# Nanobody substitutions at the SET domain of mouse methyltransferase 2E

The target was the SET domain of inactive histone-lysine N-methyltransferase 2E from Mus musculus.

Target sequence: PPVESHIQKNKKILKSAKDLPPDALIIEYRGKFMLREQFEANGYFFKRPYPFVLFYSKFHGLEMCVDARTFGNEARFIRRSCTPNAEVRHEIEEGTIHLYIYSIQSIPKGTEITIAFD

Starting nanobody, numbered sequentially along the chain: EVQLVESGGGLVQPGGSLRLSCAASGFDIEFFFMSWVRQAPGKGLEWIGRISNDGSAYYNPSLKSLVTISRDNSKNTLYLQMNSLRAEDTATYYCARARGGHSGGSIEGLGYWGQGTTVTVSS

Modelled complex:
């Protein structure tokens, strides 16, 4: 895969494993899909958004999230940046939505991969 | 400079199998969704399926049991394995690369096409 995880200050981050061109497919963000309202309703009384949860609102106005805390892949270690080099896009496959991380610029090998804040 | 060259087509008997190849140059197939599409004589384009950079594939439900898409990144080559072929599978088969940032899950998202290779299923 074009990414690898690294430990930095006792937490994992994602770095590119190769030089990536713009618009390159990096990795699918896997996890449990639900509506944001369902995620918030299922939380604890003092629940906060968790670092392994991705929110996505670009599918027909629906507010969705992917909870990667229990069932997920290495994409869950992606961090947020005000100057991201990647973004989330969706695809519909056999009636189910899938979220993919794509580069939005050239990313040299070894560079941390980041997406925008929610 | 992007080029896709299909090969492996030919005449095959009903019930037979055939493996098509698509040699890519000018880009690394690892970074894009790669797709197969076919066109039977006198008919429109029919999307067969696509493969992601992690090797997972998604198929047209009507063809899912008959085809397998794979690739070899070291040879920059995409493959289509077809089994239990029928006369209605007679077609020109094309490989295609998605435009950057597109999934290749629809024909309209495909930006680069090979010349095609013809498969004829006949007894």

Every gain, loss and neutral effect described here is a computational estimate, and the structures too were predicted rather than measured.

## CDR1 and its neighbouring loops

The first mutant combined E30K in CDR1 with G100R in CDR3, and it ranked far worse than the starting design, which remained the reference (the best design so far). Binder E30 had formed a salt bridge with target K18, while G100 had only grazed target D23. The mutant could not be placed reliably on the target. A lysine facing a lysine plausibly turned attraction into repulsion, but replacing a flexible glycine with a bulky arginine may also have mattered.

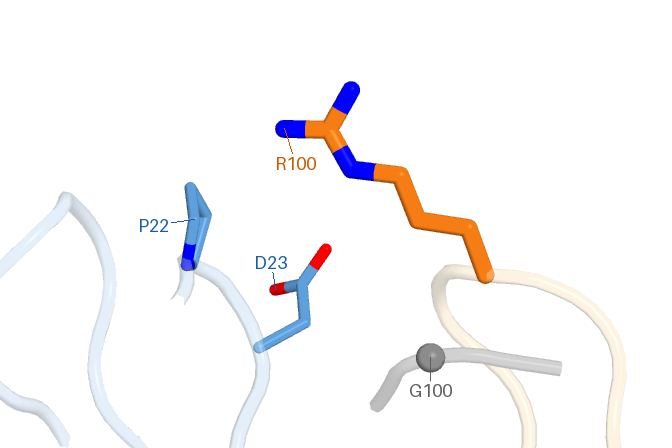
G100R is shown near target P22 and D23, with the mutant laid onto the earlier design's pose, the old residue in gray, the new one in orange and the target residues in blue. Here and below, any dashes link polar atoms that lie close in one sampled model; the discussion ignores those that don't recur across predictions.

F31I together with S56E ranked worse than the reference. Binder F31 had rested against target K18, L20, P21 and A24 and shared a backbone hydrogen bond with target L25, whereas S56 had no consistent partner. The mutant's pose was too uncertain to read. Isoleucine branches close to the backbone and might have disturbed that hydrogen bond, though the added charge could equally have been responsible.

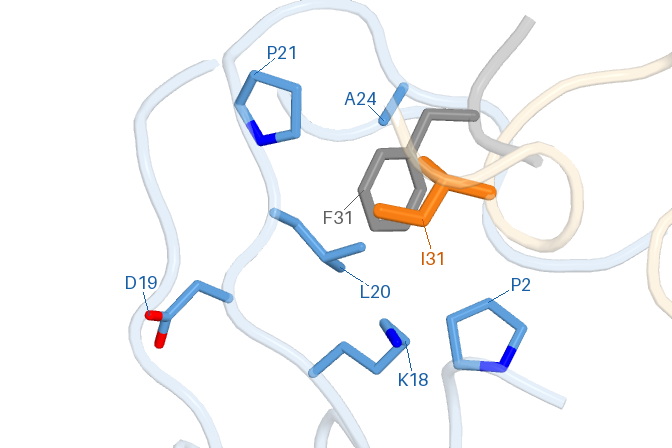
F31I is shown with target P2, K18, D19, L20, P21 and A24.

S52A, in CDR2, ranked far better and became the reference. The serine had made glancing contact with target L25, and the alanine lightly touched both L25 and Y100. Elsewhere, binder E30 gained contact with target P1 and P2, binder D54 came near the similarly charged target E28, and binder S103 lost a backbone hydrogen bond to target E91. Removing a hydroxyl beside a hydrophobic patch may have helped, but the contacts did not explain so large a gain.

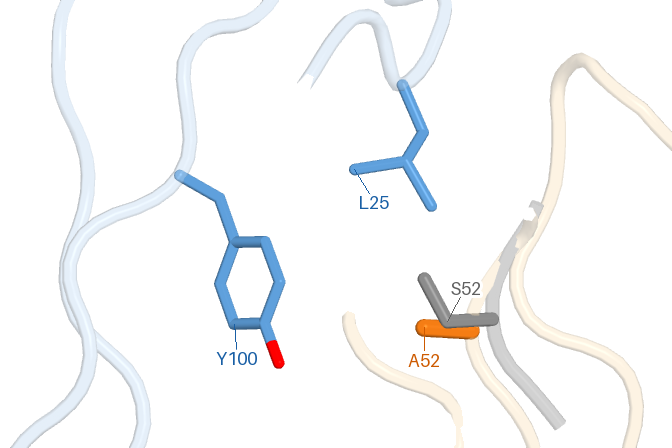
S52A is shown beside target L25 and Y100.

With F31L, the design ranked better again, and the leucine was carried forward. It kept the backbone hydrogen bond to target L25 and the contacts with target P2, K18, L20 and P21, giving up only A24 in this model. An aromatic ring was evidently unnecessary. Perhaps the smaller, more flexible hydrophobic side chain settled more easily among the prolines.

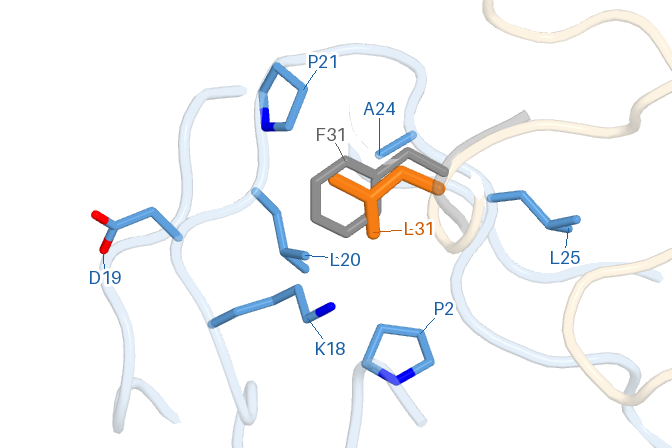
F31L is shown among target P2, K18, D19, L20, P21, A24 and L25.

The CDR1 substitution D28K ranked far worse and was dropped. In the reference, binder D28 formed a salt bridge with target K18, and with lysine in its place no dependable binding pose emerged. Because this charge reversal came alone, it gave more direct evidence that K18 favored an acidic partner.

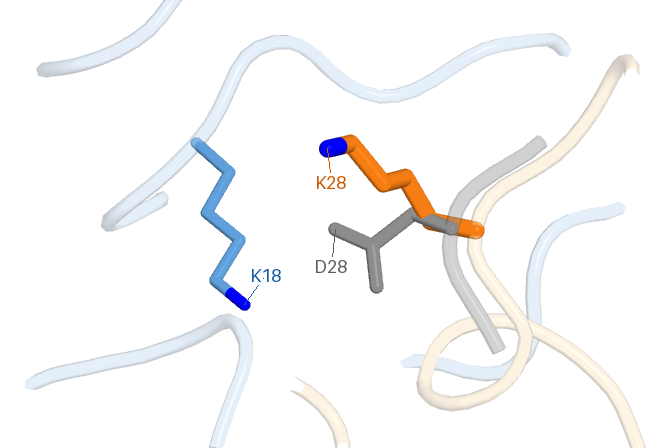
D28K is shown with target K18.

## CDR2 and the acidic stretch around target E93

Pairing F32Y in CDR1 with R50H in CDR2 gave a mutant that ranked better, and both substitutions entered the reference. Binder H50 stayed against target E93, exchanging the arginine's salt bridge for a hydrogen bond. Y32 skimmed target L25, as the phenylalanine had, and also reached P21. Binder Y59 gained a backbone hydrogen bond to target E94. The compact histidine may have let CDR2 sit more comfortably, but neither substitution could be credited separately.

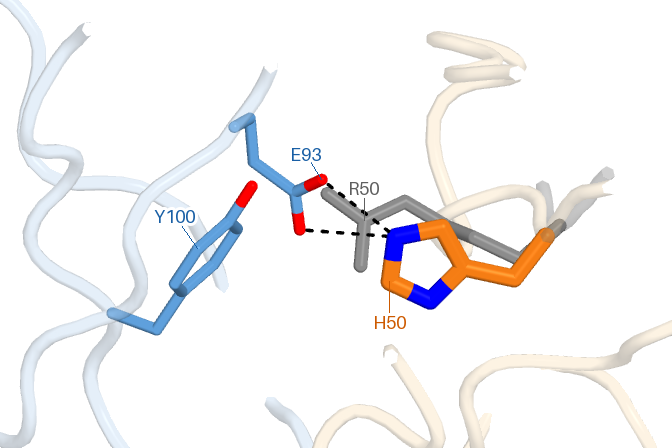
R50H is shown with target E93 and Y100.

H50Q with the CDR3 substitution S103R ranked far worse than this new reference. Glutamine lost the hydrogen bond to target E93 and hardly reached that residue. Binder S103 had been hydrogen bonded to target E91, whereas arginine bonded to target H60 and lay against I92. The backbone hydrogen bond between binder G101 and target D23 also disappeared. The new contacts apparently failed to compensate, and a positive charge introduced near an acid had not produced a salt bridge.

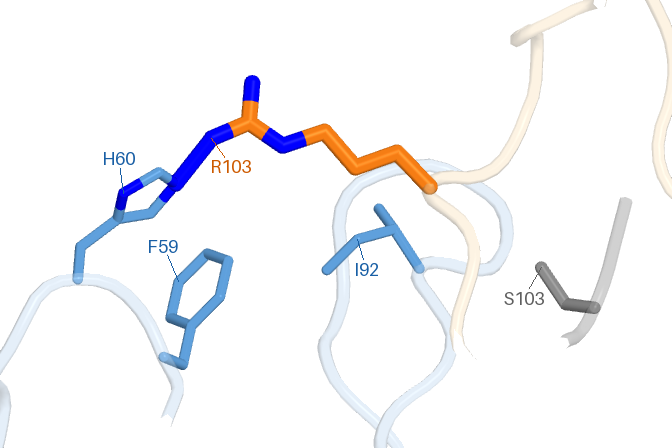
S103R is shown with target F59, H60 and I92, with the old binder laid onto the new pose.

The mutant carrying Y58N in CDR2 and H102I in CDR3 also ranked far worse. Binder Y58 had spread across target E93, E94 and H98, while asparagine reached only E93, albeit with a hydrogen bond. Binder H50 lost its close packing against E93 too. Position 102 remained peripheral, with histidine brushing target Y102 and isoleucine brushing target E91 and Y102. Loss of the broad tyrosine surface seemed the likelier cause, although it was not tested alone.

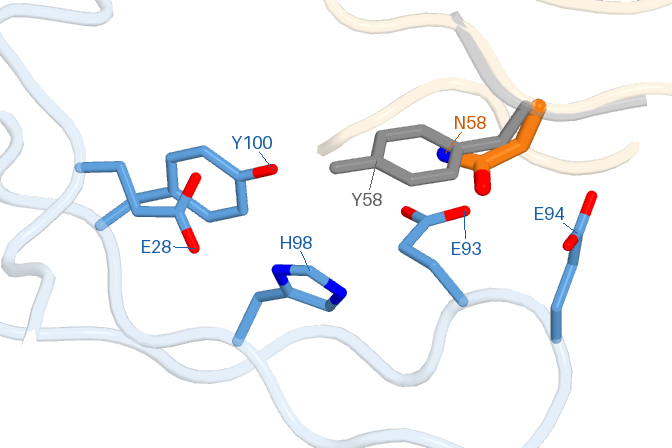
Y58N is shown with target E28, E93, E94, H98 and Y100.

L31F and H50R restored two starting residues, and the result ranked far worse. Binder F31 covered target P2, L20, P21 and A24, as leucine did in the current reference, and added K18. R50 recovered its salt bridge with target E93 but lacked the histidine's snug contact. Hydrogen bonds from binder S56 to target R30 and from binder Y59 to target E94 were lost. The outcome agreed with the earlier preference for leucine and suggested that a salt bridge need not outweigh the fit of the surrounding loop.

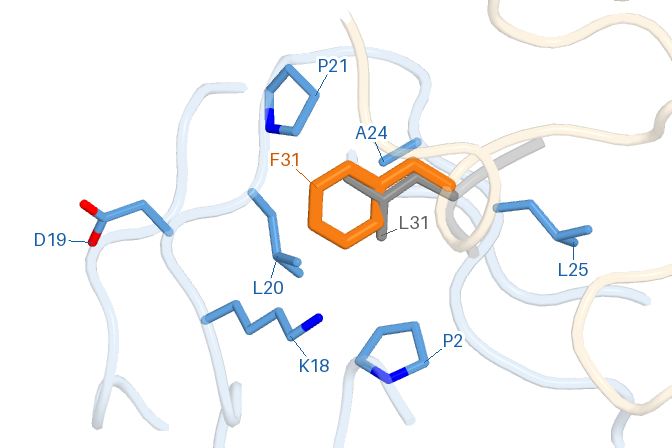
L31F is shown among target P2, K18, D19, L20, P21, A24 and L25.

## The surface around target K18, L25 and Y100

E30D ranked about level with the reference, so the glutamate stayed. Aspartate preserved both the salt bridge with target K18 and the contacts with target P1 and P2. Shortening the side chain by one methylene seemed to matter little while the negative charge remained.

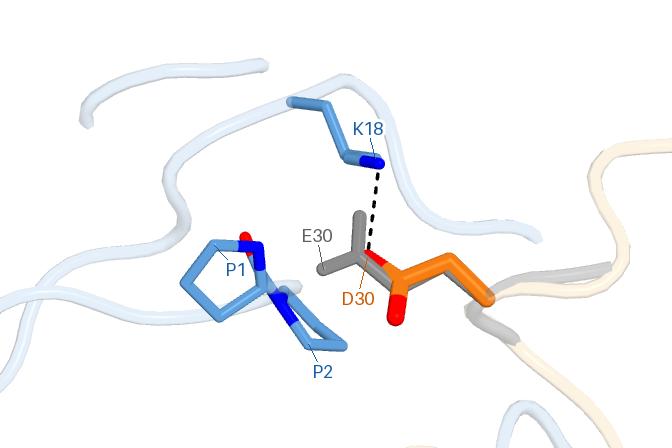
E30D is shown with target P1, P2 and K18.

When F33V in CDR1 was combined with G101Y in CDR3, the design ranked far worse. Binder F33 had lain against target L25 and Y100, and G101 had paired its backbone with that of target D23. The prediction did not settle on a trustworthy complex for the mutant. Valine may have been too short to replace the ring, and tyrosine may have prevented a loop shape available to glycine.

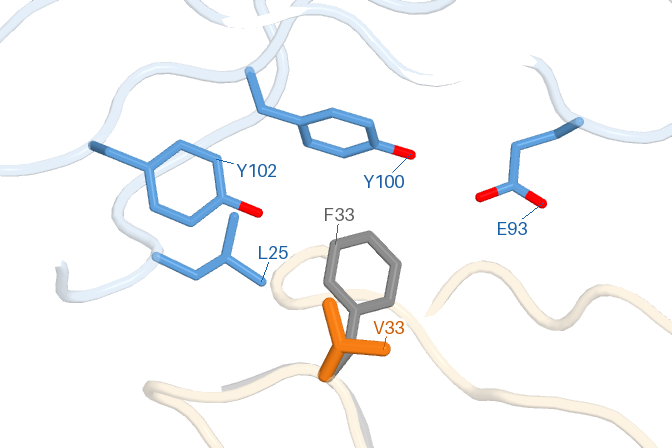
F33V is shown with target L25, E93, Y100 and Y102, with the mutant laid onto the earlier design's pose.

F33L on its own ranked far worse as well. Leucine still met target L25 but contacted E91 in place of Y100. CDR3 also responded: binder G101 lost its backbone bond to target D23, and S103 lost its packing against target E91, although G105 gained a backbone hydrogen bond to that acid. The same exchange that had helped at position 31 was costly here, probably because the aromatic ring was needed to engage target Y100.

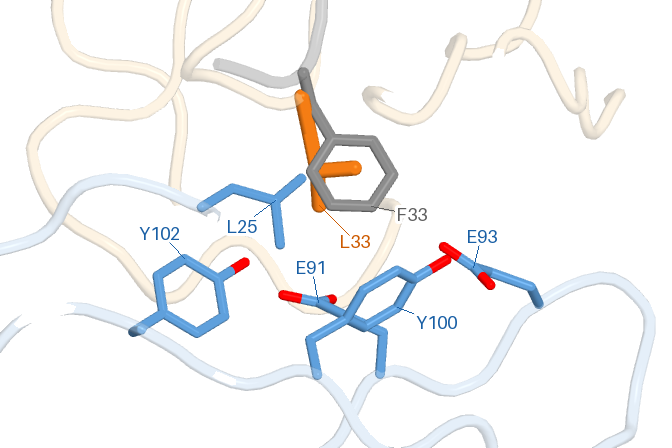
F33L is shown with target L25, E91, E93, Y100 and Y102.

Two CDR2 substitutions, H50Y and N53W, together ranked far worse. Binder H50 had hydrogen bonded to target E93, while N53 had nestled against target L25 and bonded to the backbone of L25 and I26. No reliable pose was found for the mutant. Larger rings could have crowded either of these close polar contacts, and their effects could not be separated.

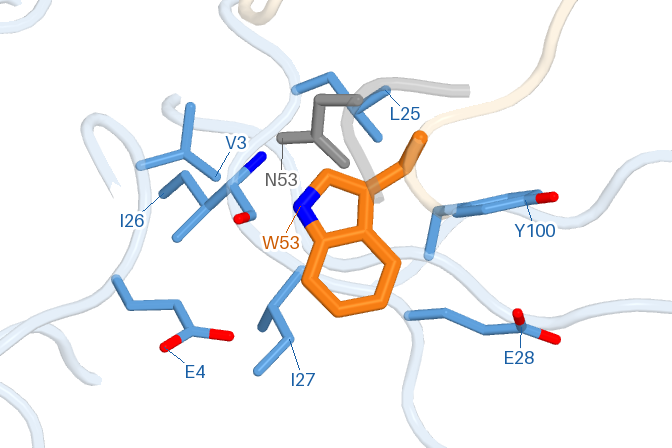
N53W is shown with target V3, E4, L25, I26, I27, E28 and Y100.

E30R left the design ranking far worse than the reference. The glutamate's salt bridge gave way to a positive charge close to target K18, and its contacts with target P1 and P2 vanished. Binder S103 also lost its packing against target E91. Alongside the neutral E30D and the unfavorable mutant containing E30K, this pointed to charge as the main requirement at binder position 30.

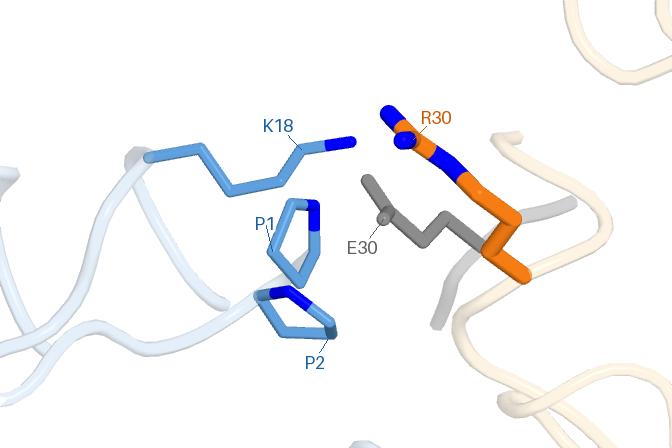
E30R is shown with target P1, P2 and K18.

N53Y accompanied by G101D ranked far worse and was not kept. Tyrosine contacted target P2, L25, I27, E28 and Y100 and bonded to the backbone of E28, but the asparagine's bonds to L25 and I26 were gone. Binder D101 lost the glycine's backbone bond and only skirted target D23 and R89. Among other shifts, binder F33 gained contact with target E91 and binder S56 lost its hydrogen bond to target R30. Broader contact apparently did not replace well-placed hydrogen bonds, whichever substitution mattered more.

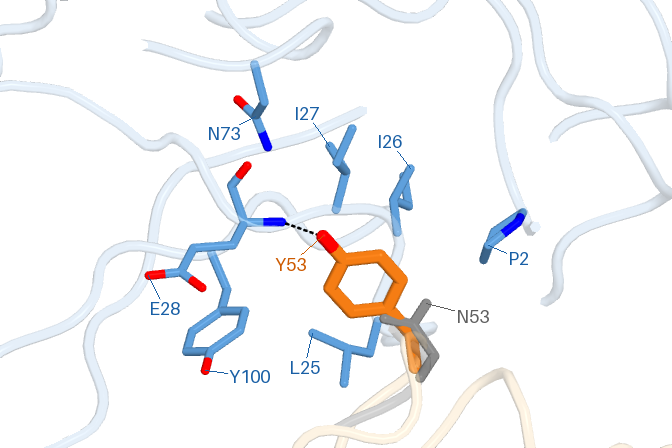
N53Y is shown with target P2, L25, I26, I27, E28, N73 and Y100.

## The interface as a whole

The best design carried F31L, F32Y, R50H and S52A. It ranked far better than the starting nanobody, and its interface was predicted with confidence.

Final sequence: EVQLVESGGGLVQPGGSLRLSCAASGFDIELYFMSWVRQAPGKGLEWIGHIANDGSAYYNPSLKSLVTISRDNSKNTLYLQMNSLRAEDTATYYCARARGGHSGGSIEGLGYWGQGTTVTVSS

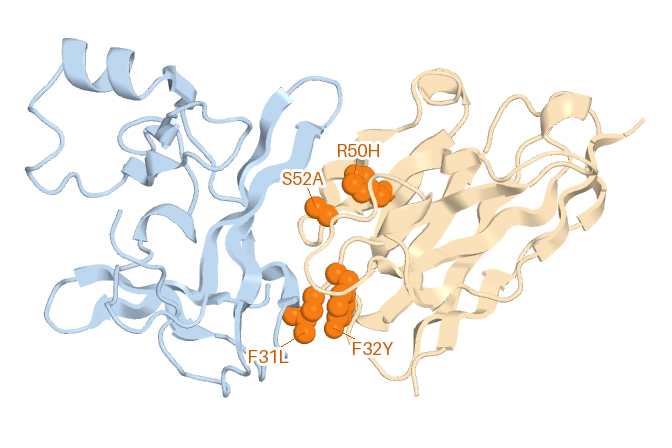
The final complex is shown with the target in pale blue, the binder in pale orange and the side chains that differ from the start as orange spheres.

In CDR1, the predictions favored acidic residues at binder positions 28 and 30, facing target K18, with either glutamate or aspartate serving at 30. They preferred leucine at 31, against target P2, L20, P21 and A24, and phenylalanine at 33, against target L25 and Y100. In CDR2, alanine was strongly preferred to serine at 52.

The remaining preferences came from paired substitutions and were less certain. The favored binder had H50, which arrived with Y32, hydrogen bonded to target E93, and the broad ring of Y58 across target E93, E94 and H98. It kept small residues for close polar contacts: N53 at the backbone of target L25 and I26, G101 at that of target D23, and S103 at target E91. In the final model, binder D54 and S56 also engaged target R30, while binder Y59 and framework K64 engaged target E94.

The predictions argued most clearly against positive charge at binder 28 or 30 and against a smaller aliphatic residue at 33. More tentatively, they discouraged shrinking binder Y58 or enlarging the residues at 53, 101 and 103.